An arginine on one of the helices of this aminotransferase marks the binding site, which continues into the neighboring loops. The binder was a nanobody of 118 residues, numbered here sequentially along the chain, as is the target. All structures and outcomes below were computed, and none was tested at the bench.

Target sequence: MAELNGLPVESDVLLRLALTNYGHFTTMRVEDGRVRGLGLHLERLVRDCRAVFGAGLDTEAVRRYVRQAVAGESGPRIVRVTVLDPAVDLGRPAAADQPQVLVTVRPGAAVPQSPLRVKSVRHEREVPAVKHTGLFGALHARRACQLDGYDDALFVGADGRVSEGGTWNIGFIRRDGVVWPEAEALPGVTAALLRQREAGAGAPVTLDELPQMQAAFATNAAIGVRAVSHIDEVSLDTGHPLLARLREAYLAVPGERL

Starting nanobody: QVQLVESGGGLVQAGGSLRLSCVVSGSISSTDSFGWYRQAPGKQRELVAAITGAGKTNYVDSVKGRFTISKDNAKKTVYLQMNSLKPEDTADYFCNLLRIGYPISEVWGQGTQVTVSS

The predicted pose of the binder on its target:
């Protein structure tokens, strides 16, 4: 299901997105008309819309479009809100300042519980503060890691700092405390919600510190909290009690009504 | 390094006007986007109006025709002229700077309270 500003989307709009891929988005898990961290999702959409299009975004309209798109649905849904300008032109992207809201809905699948095996990759997302639709680098890195027998990539910047996965934030457990890597990374909603509910610290993290880590986990709105069993050759404890506590803390976050 | 200081809030009767000011300390860049946000008690903070470095303005529907965002680069000040005020405009109003560059950075002011009595 796909709707543009609450109306059936035409194929020429989708073609423009595919050909230019200039936009930003957020992904939400919607259950019973509620979203964990809805305010954070909407604030990021507004900020990213100003950054990408120089335009304001009406969050009440976004709420209305999402409510309409999930109306009559039973059970959890994965909703992606994509902000794009169908008039964007590769030759004059600065003229793209009339964004529209594309809402897509799919059934919420069971979140895989198996731990992730990840490989470190020297990579930085373009404009890492924006959740933009330019996913090629993240997907290319993930593909390369999967062909090499891993599940996904973990990015390491030019400064040697561990930053994020391509579509998720990473956290660590060291000395029975949570450590959030300090690096240029997407400000993820799920990570923010977890930081509000679990004591932890920000610190730079490098690959040579990984043997000192007890555990690691990946977070985003689709997966919640998922354990990481390996980063490169380093094994991590997937049964650490703080992992279960983080999952419980996330699930305890009350959903905000659409 | 950059700081934003709002002023001009207060109590006003419905139908009245207020002008909010946001003074910018530090340098202003041509890539600076300024916005006014508001947060009513128990509500999410929301964008009200934005102005790009080039002077393009955007407004949410609920304030179009009533509110005007503007800036004076010489005074390093961003304004929100609020006319025809309604009780539902009651909120804390915040100035926001989004410096669009590589990387992007964001700064918030401390806010100024607007109360519109009926």

In the starting model, the target's Arg50 was hydrogen bonded to the nanobody's Ser33, Tyr37 and Asn96. CDR2 lay near the target's Gly54 and Asp97, while CDR3 covered its Arg47 and Ala51 and reached Val127. Each round made swaps in the current lead, the best design up to that point.

## Round 1

Lys56Arg, in CDR2, was level with the starting design by the score and was not kept. Arginine preserved the lysine's packing and salt bridge with the target's Asp97, but not its hydrogen bond to that residue's backbone. The nanobody's framework also lost polar links to the target's Glu43 and Glu256.

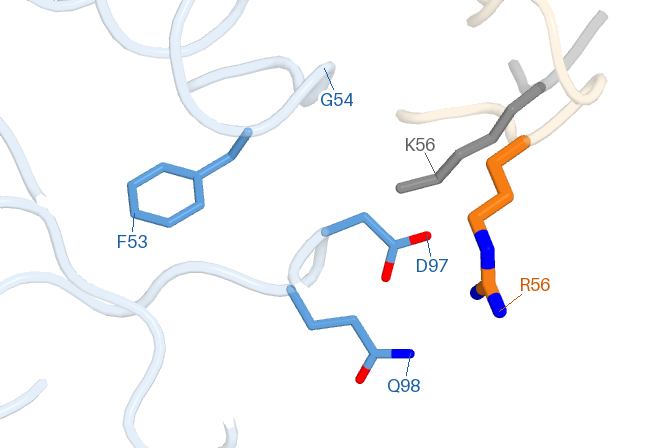
Lys56Arg near the target's Gly54 and Asp97, with the old side chain gray, the new one orange and target residues blue. In every panel, a dashed line is a polar contact in that particular model; some don't hold up in repeat predictions, and the text doesn't count them.

## Round 2

Ala54Asp + Lys56Asn was inferior by the score, and the nanobody could not be placed reliably. Its Ala54 had made no lasting contact, whereas Lys56 had paired with the target's Asp97. Removing a positive charge and adding a negative one near that aspartate may both have hurt.

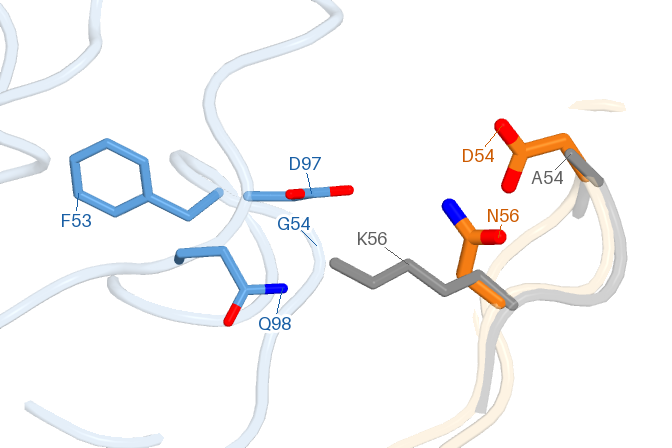
Ala54Asp + Lys56Asn overlaid on the earlier pose, near the target's Gly54 and Asp97.

## Round 3

Lys56Phe was far inferior by the score, leaving the binding mode uncertain. A phenyl ring offers packing surface, but it cannot replace a salt bridge or hydrogen bond to the target's Asp97.

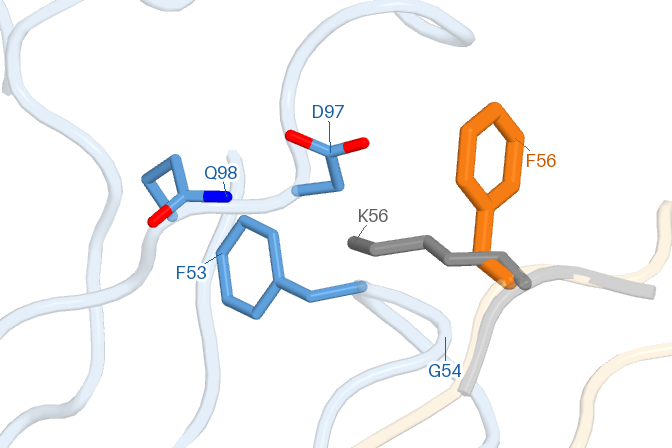
Lys56Phe overlaid on the earlier pose, near the target's Phe53 and Asp97.

## Round 4

The charge reversal Lys56Glu also scored as far inferior, with no dependable pose. A carboxylate facing the target's Asp97 would be expected to turn attraction into repulsion.

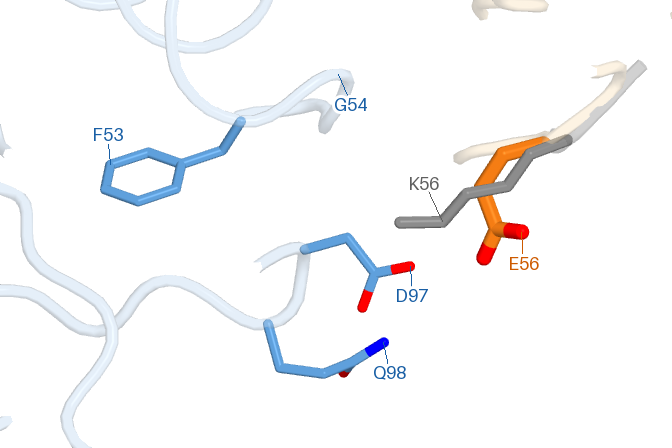
Lys56Glu overlaid on the earlier pose, near the target's Asp97 and Gln98.

## Round 5

With Lys56His, the design was far inferior by the score and its placement unclear. Histidine is shorter than lysine and mostly uncharged at neutral pH, so it was probably a poor partner for the target's Asp97. The starting design remained the current lead.

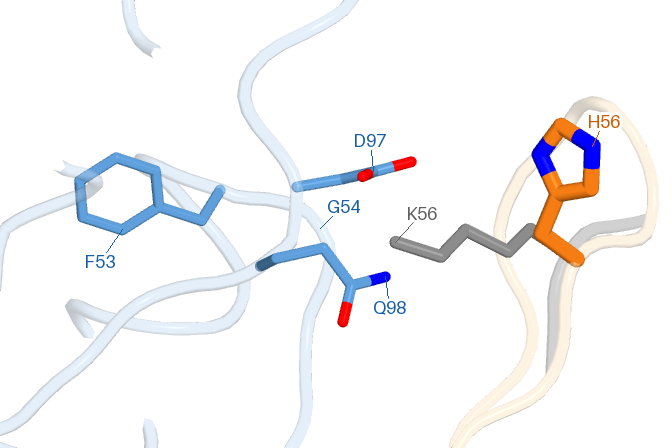
Lys56His overlaid on the earlier pose, near the target's Gly54 and Asp97.

## Round 6

Asn96Gln + Pro103Gln, both in CDR3, proved far inferior by the score and gave no reliable complex. Asn96 had hydrogen bonded to the target's Arg50, while Pro103 only brushed its Glu184. A longer amide might have misaligned that bond, and losing proline might have loosened the loop, but the effects could not be separated.

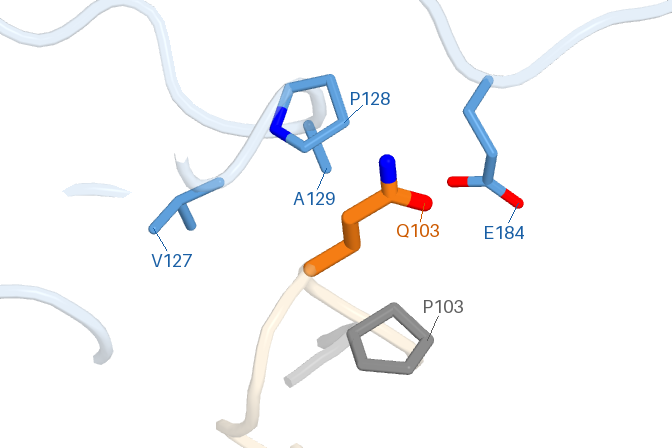
Pro103Gln overlaid on the earlier pose, near the target's Val127, Pro128, Ala129 and Glu184.

## Round 7

Asn96Tyr alone was far inferior by the score, again without a settled pose. The bulky ring plausibly did not fit where a small amide had bonded to the target's Arg50.

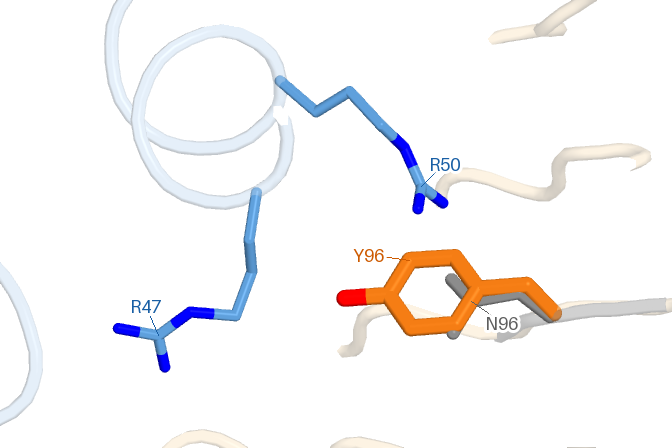
Asn96Tyr overlaid on the earlier pose, near the target's Arg47 and Arg50.

## Round 8

Tyr102Arg, in CDR3, was superior by the score and became the current lead. Tyrosine had packed against the target's Val127, whereas arginine only grazed its Arg125, Glu126, Val127 and Glu184. A positive charge may suit the nearby glutamates, but such faint contacts do not really explain the gain.

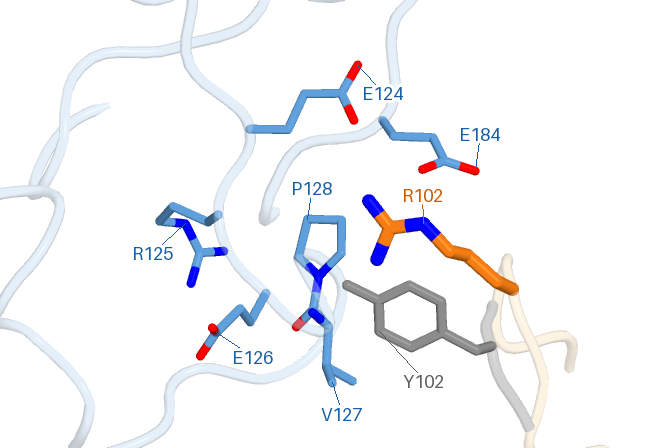
Tyr102Arg beside the target's Arg125, Glu126, Val127 and Glu184.

## Round 9

Ser33Gly, in CDR1, was far inferior by the score to the new lead, and no clear pose emerged. Serine had hydrogen bonded to the target's Arg50 through both backbone and side chain. Glycine lacks the hydroxyl and may also have made the backbone too mobile.

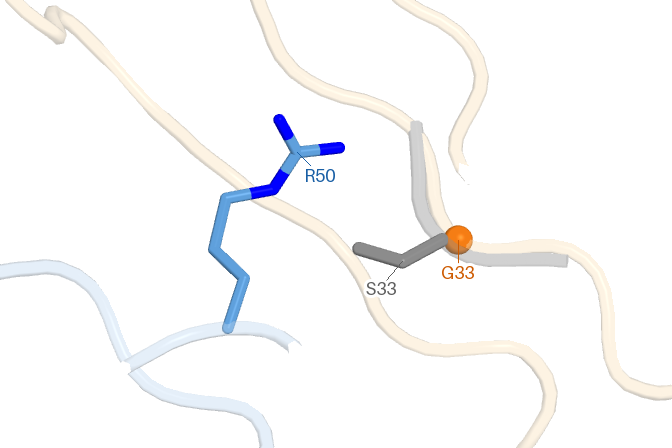
Ser33Gly overlaid on the earlier pose, near the target's Arg50.

## Round 10

Ala54Asp + Lys56Leu came out far inferior by the score, with an uncertain pose. Leucine could not keep the salt bridge to the target's Asp97, a likely cost given the earlier single swaps. The share due to the nanobody's Asp54, which replaced an alanine with no steady contact, stayed unknown.

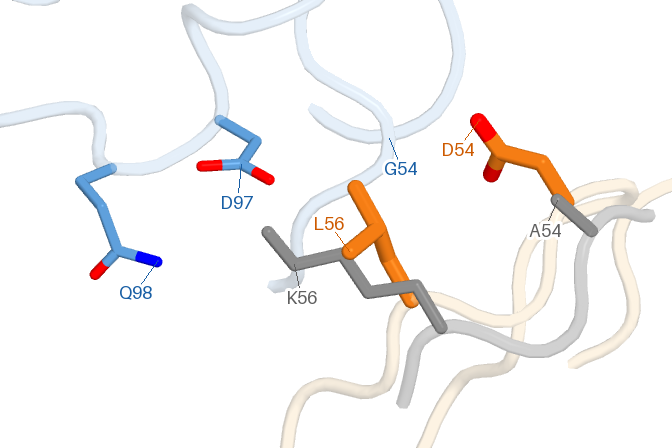
Ala54Asp + Lys56Leu overlaid on the earlier pose, near the target's Gly54 and Asp97.

## Round 11

Ile104Val, in CDR3, was far inferior by the score and could not be positioned with confidence. Isoleucine had rested against the target's Val127. Valine is only one carbon smaller, which suggests that this position depended on a close hydrophobic fit.

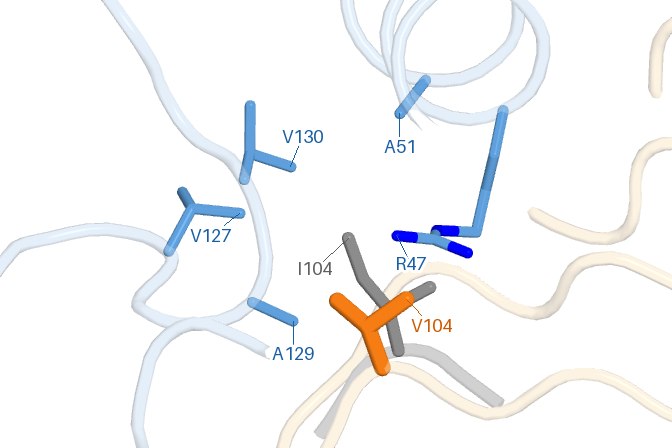
Ile104Val near the target's Ala51, Val127 and Val130.

## Round 12

By the score, Leu98Trp in CDR3 was far inferior, and its pose was unresolved. Leucine had nestled against the target's Arg47, Arg50 and Ala51. The hydrocarbon stems of arginines can make a good seat for leucine, but this one was probably too tight for an indole.

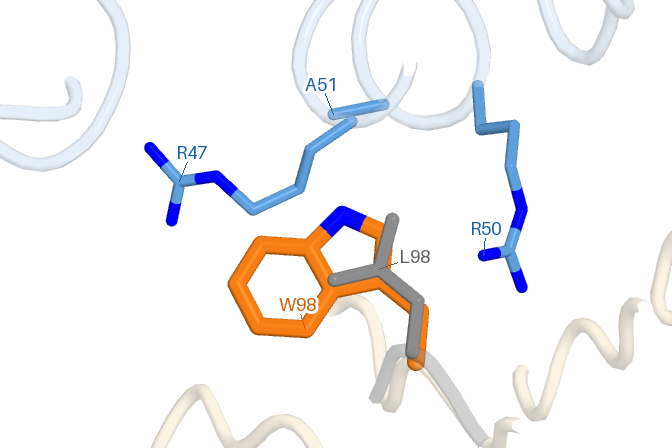
Leu98Trp overlaid on the earlier pose, near the target's Arg47, Arg50 and Ala51.

## Round 13

Lys56Arg + Pro103Asp was far superior by the score, and both swaps joined Arg102 in the current lead. The nanobody's Arg56 kept the salt bridge to the target's Asp97 and added hydrogen bonds to its backbone at Phe53 and Gly54. Where proline had hardly touched the target, Asp103 packed along its Val127, Pro128 and Ala129 and hydrogen bonded to the Ala129 backbone, despite the like charge of nearby Glu184. The nanobody's Ile104 also gained packing on the target's Arg47, Ala51 and Val130.

An exposed backbone NH is a natural partner for aspartate, and that bond may have helped seat CDR3. Lys56Arg alone had made no difference, but that was before Tyr102Arg, so neither swap can take sole credit.

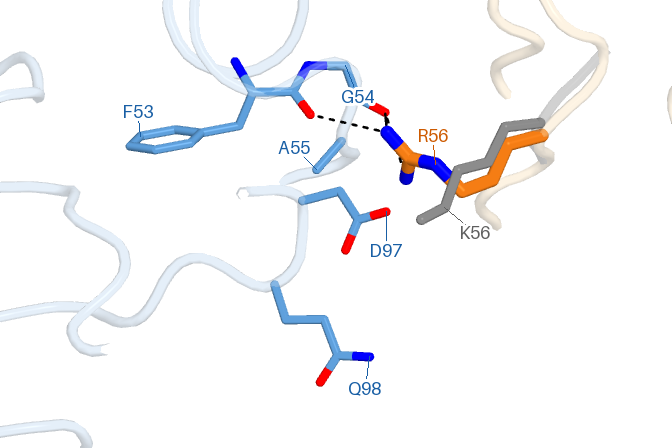
Lys56Arg beside the target's Phe53, Gly54 and Asp97.

## Round 14

Ile100Tyr, in CDR3, was far inferior by the score. Isoleucine had packed on the target's Ala51, which tyrosine scarcely reached. The small methyl surface seems to suit a compact aliphatic partner better than a long, flat ring.

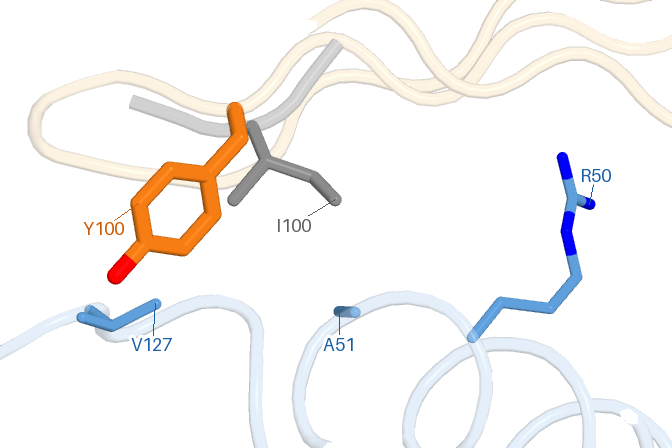
Ile100Tyr near the target's Arg50, Ala51 and Val127.

## Round 15

Leu98Arg + Asp103Ser scored as far inferior and yielded no trustworthy pose. The first swap would put a positive charge between the target's Arg47 and Arg50, in place of leucine's packing. The second removed the carboxylate from the residue that had bonded to the target's Ala129 backbone. Either could account for the drop.

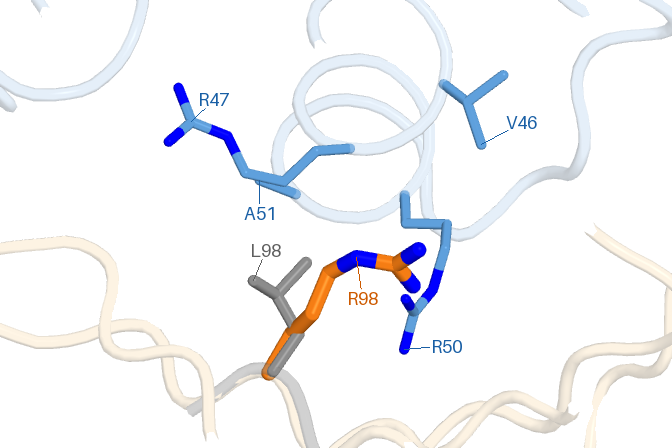
Leu98Arg overlaid on the earlier pose, near the target's Arg47, Arg50 and Ala51.

## Round 16

Ala50Pro, in the nanobody's CDR2, was superior by the score and was carried forward. Alanine had made only glancing contact with the target's Arg50, while proline packed against both that arginine and the target's Gly56. The ring probably filled spare room, outweighing the loss of packing between the nanobody's Asn58 and the target's Ala55.

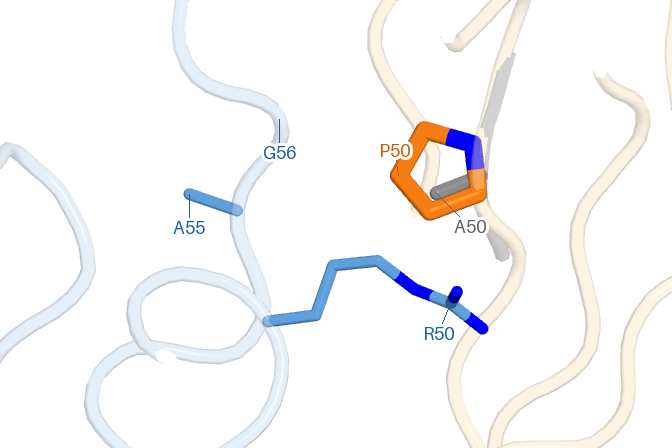
Ala50Pro beside the target's Arg50, Ala55 and Gly56.

## Round 17

Ile104Met was inferior by the score and was dropped. Methionine kept the packing on the target's Arg47 and Val130 but exchanged its Ala51 for Ala129. Next door, the nanobody's Asp103 lost its hold on the target's Val127 and Pro128 and its bond to the Ala129 backbone. The longer, unbranched chain may have nudged CDR3 out of place.

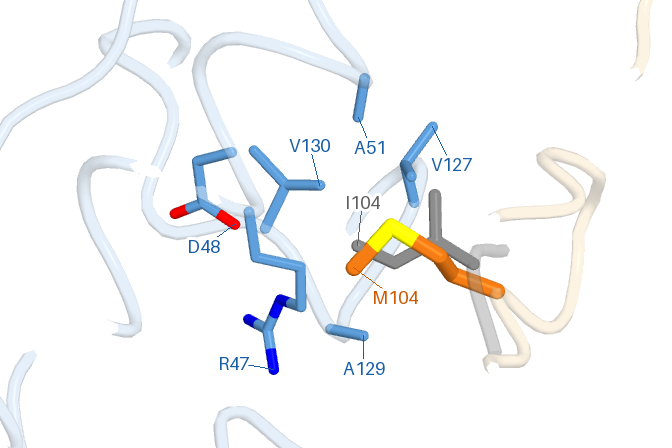
Ile104Met near the target's Arg47, Ala51, Ala129 and Val130.

## What the predictions favor

The best design came from round 16 and carried Ala50Pro + Lys56Arg + Tyr102Arg + Pro103Asp. It was far superior to the start by the score, with a confidently modelled interface.

Final nanobody: QVQLVESGGGLVQAGGSLRLSCVVSGSISSTDSFGWYRQAPGKQRELVAPITGAGRTNYVDSVKGRFTISKDNAKKTVYLQMNSLKPEDTADYFCNLLRIGRDISEVWGQGTQVTVSS

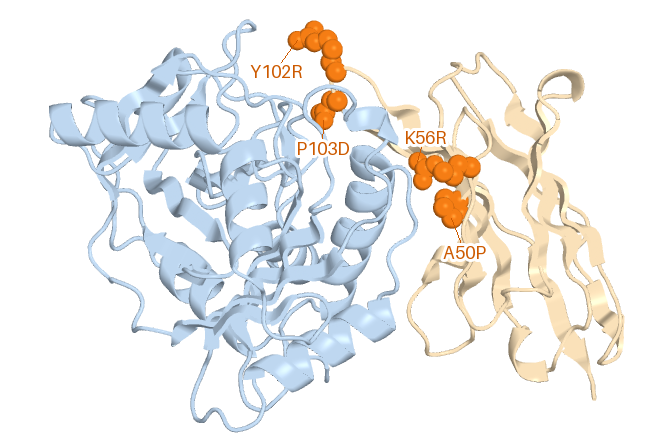
The final complex, with the target pale blue, the nanobody pale orange and the changed side chains as orange spheres.

The predictions favor surrounding the target's Arg50 with hydrogen bonding partners, here the nanobody's Ser33, Tyr37 and Asn96, and with nonpolar packing from its Leu47, Pro50 and Leu98. Binder position 56 needs a long, positive side chain facing the target's Asp97, and arginine there can also reach the backbone of the target's Phe53 and Gly54.

In CDR3, the models prefer leucine at 98 and isoleucine at 100 and 104, covering the target's Arg47, Ala51 and Val130. They also favor aspartate at 103 against the target's Ala129 backbone, though it was only introduced with Arg56, and arginine at 102, for reasons that stayed unclear.

The changes to avoid for predicted binding are a neutral or acidic residue at binder position 56, glycine at 33, large aromatic rings at 96, 98 or 100, and a shorter or unbranched side chain at 104.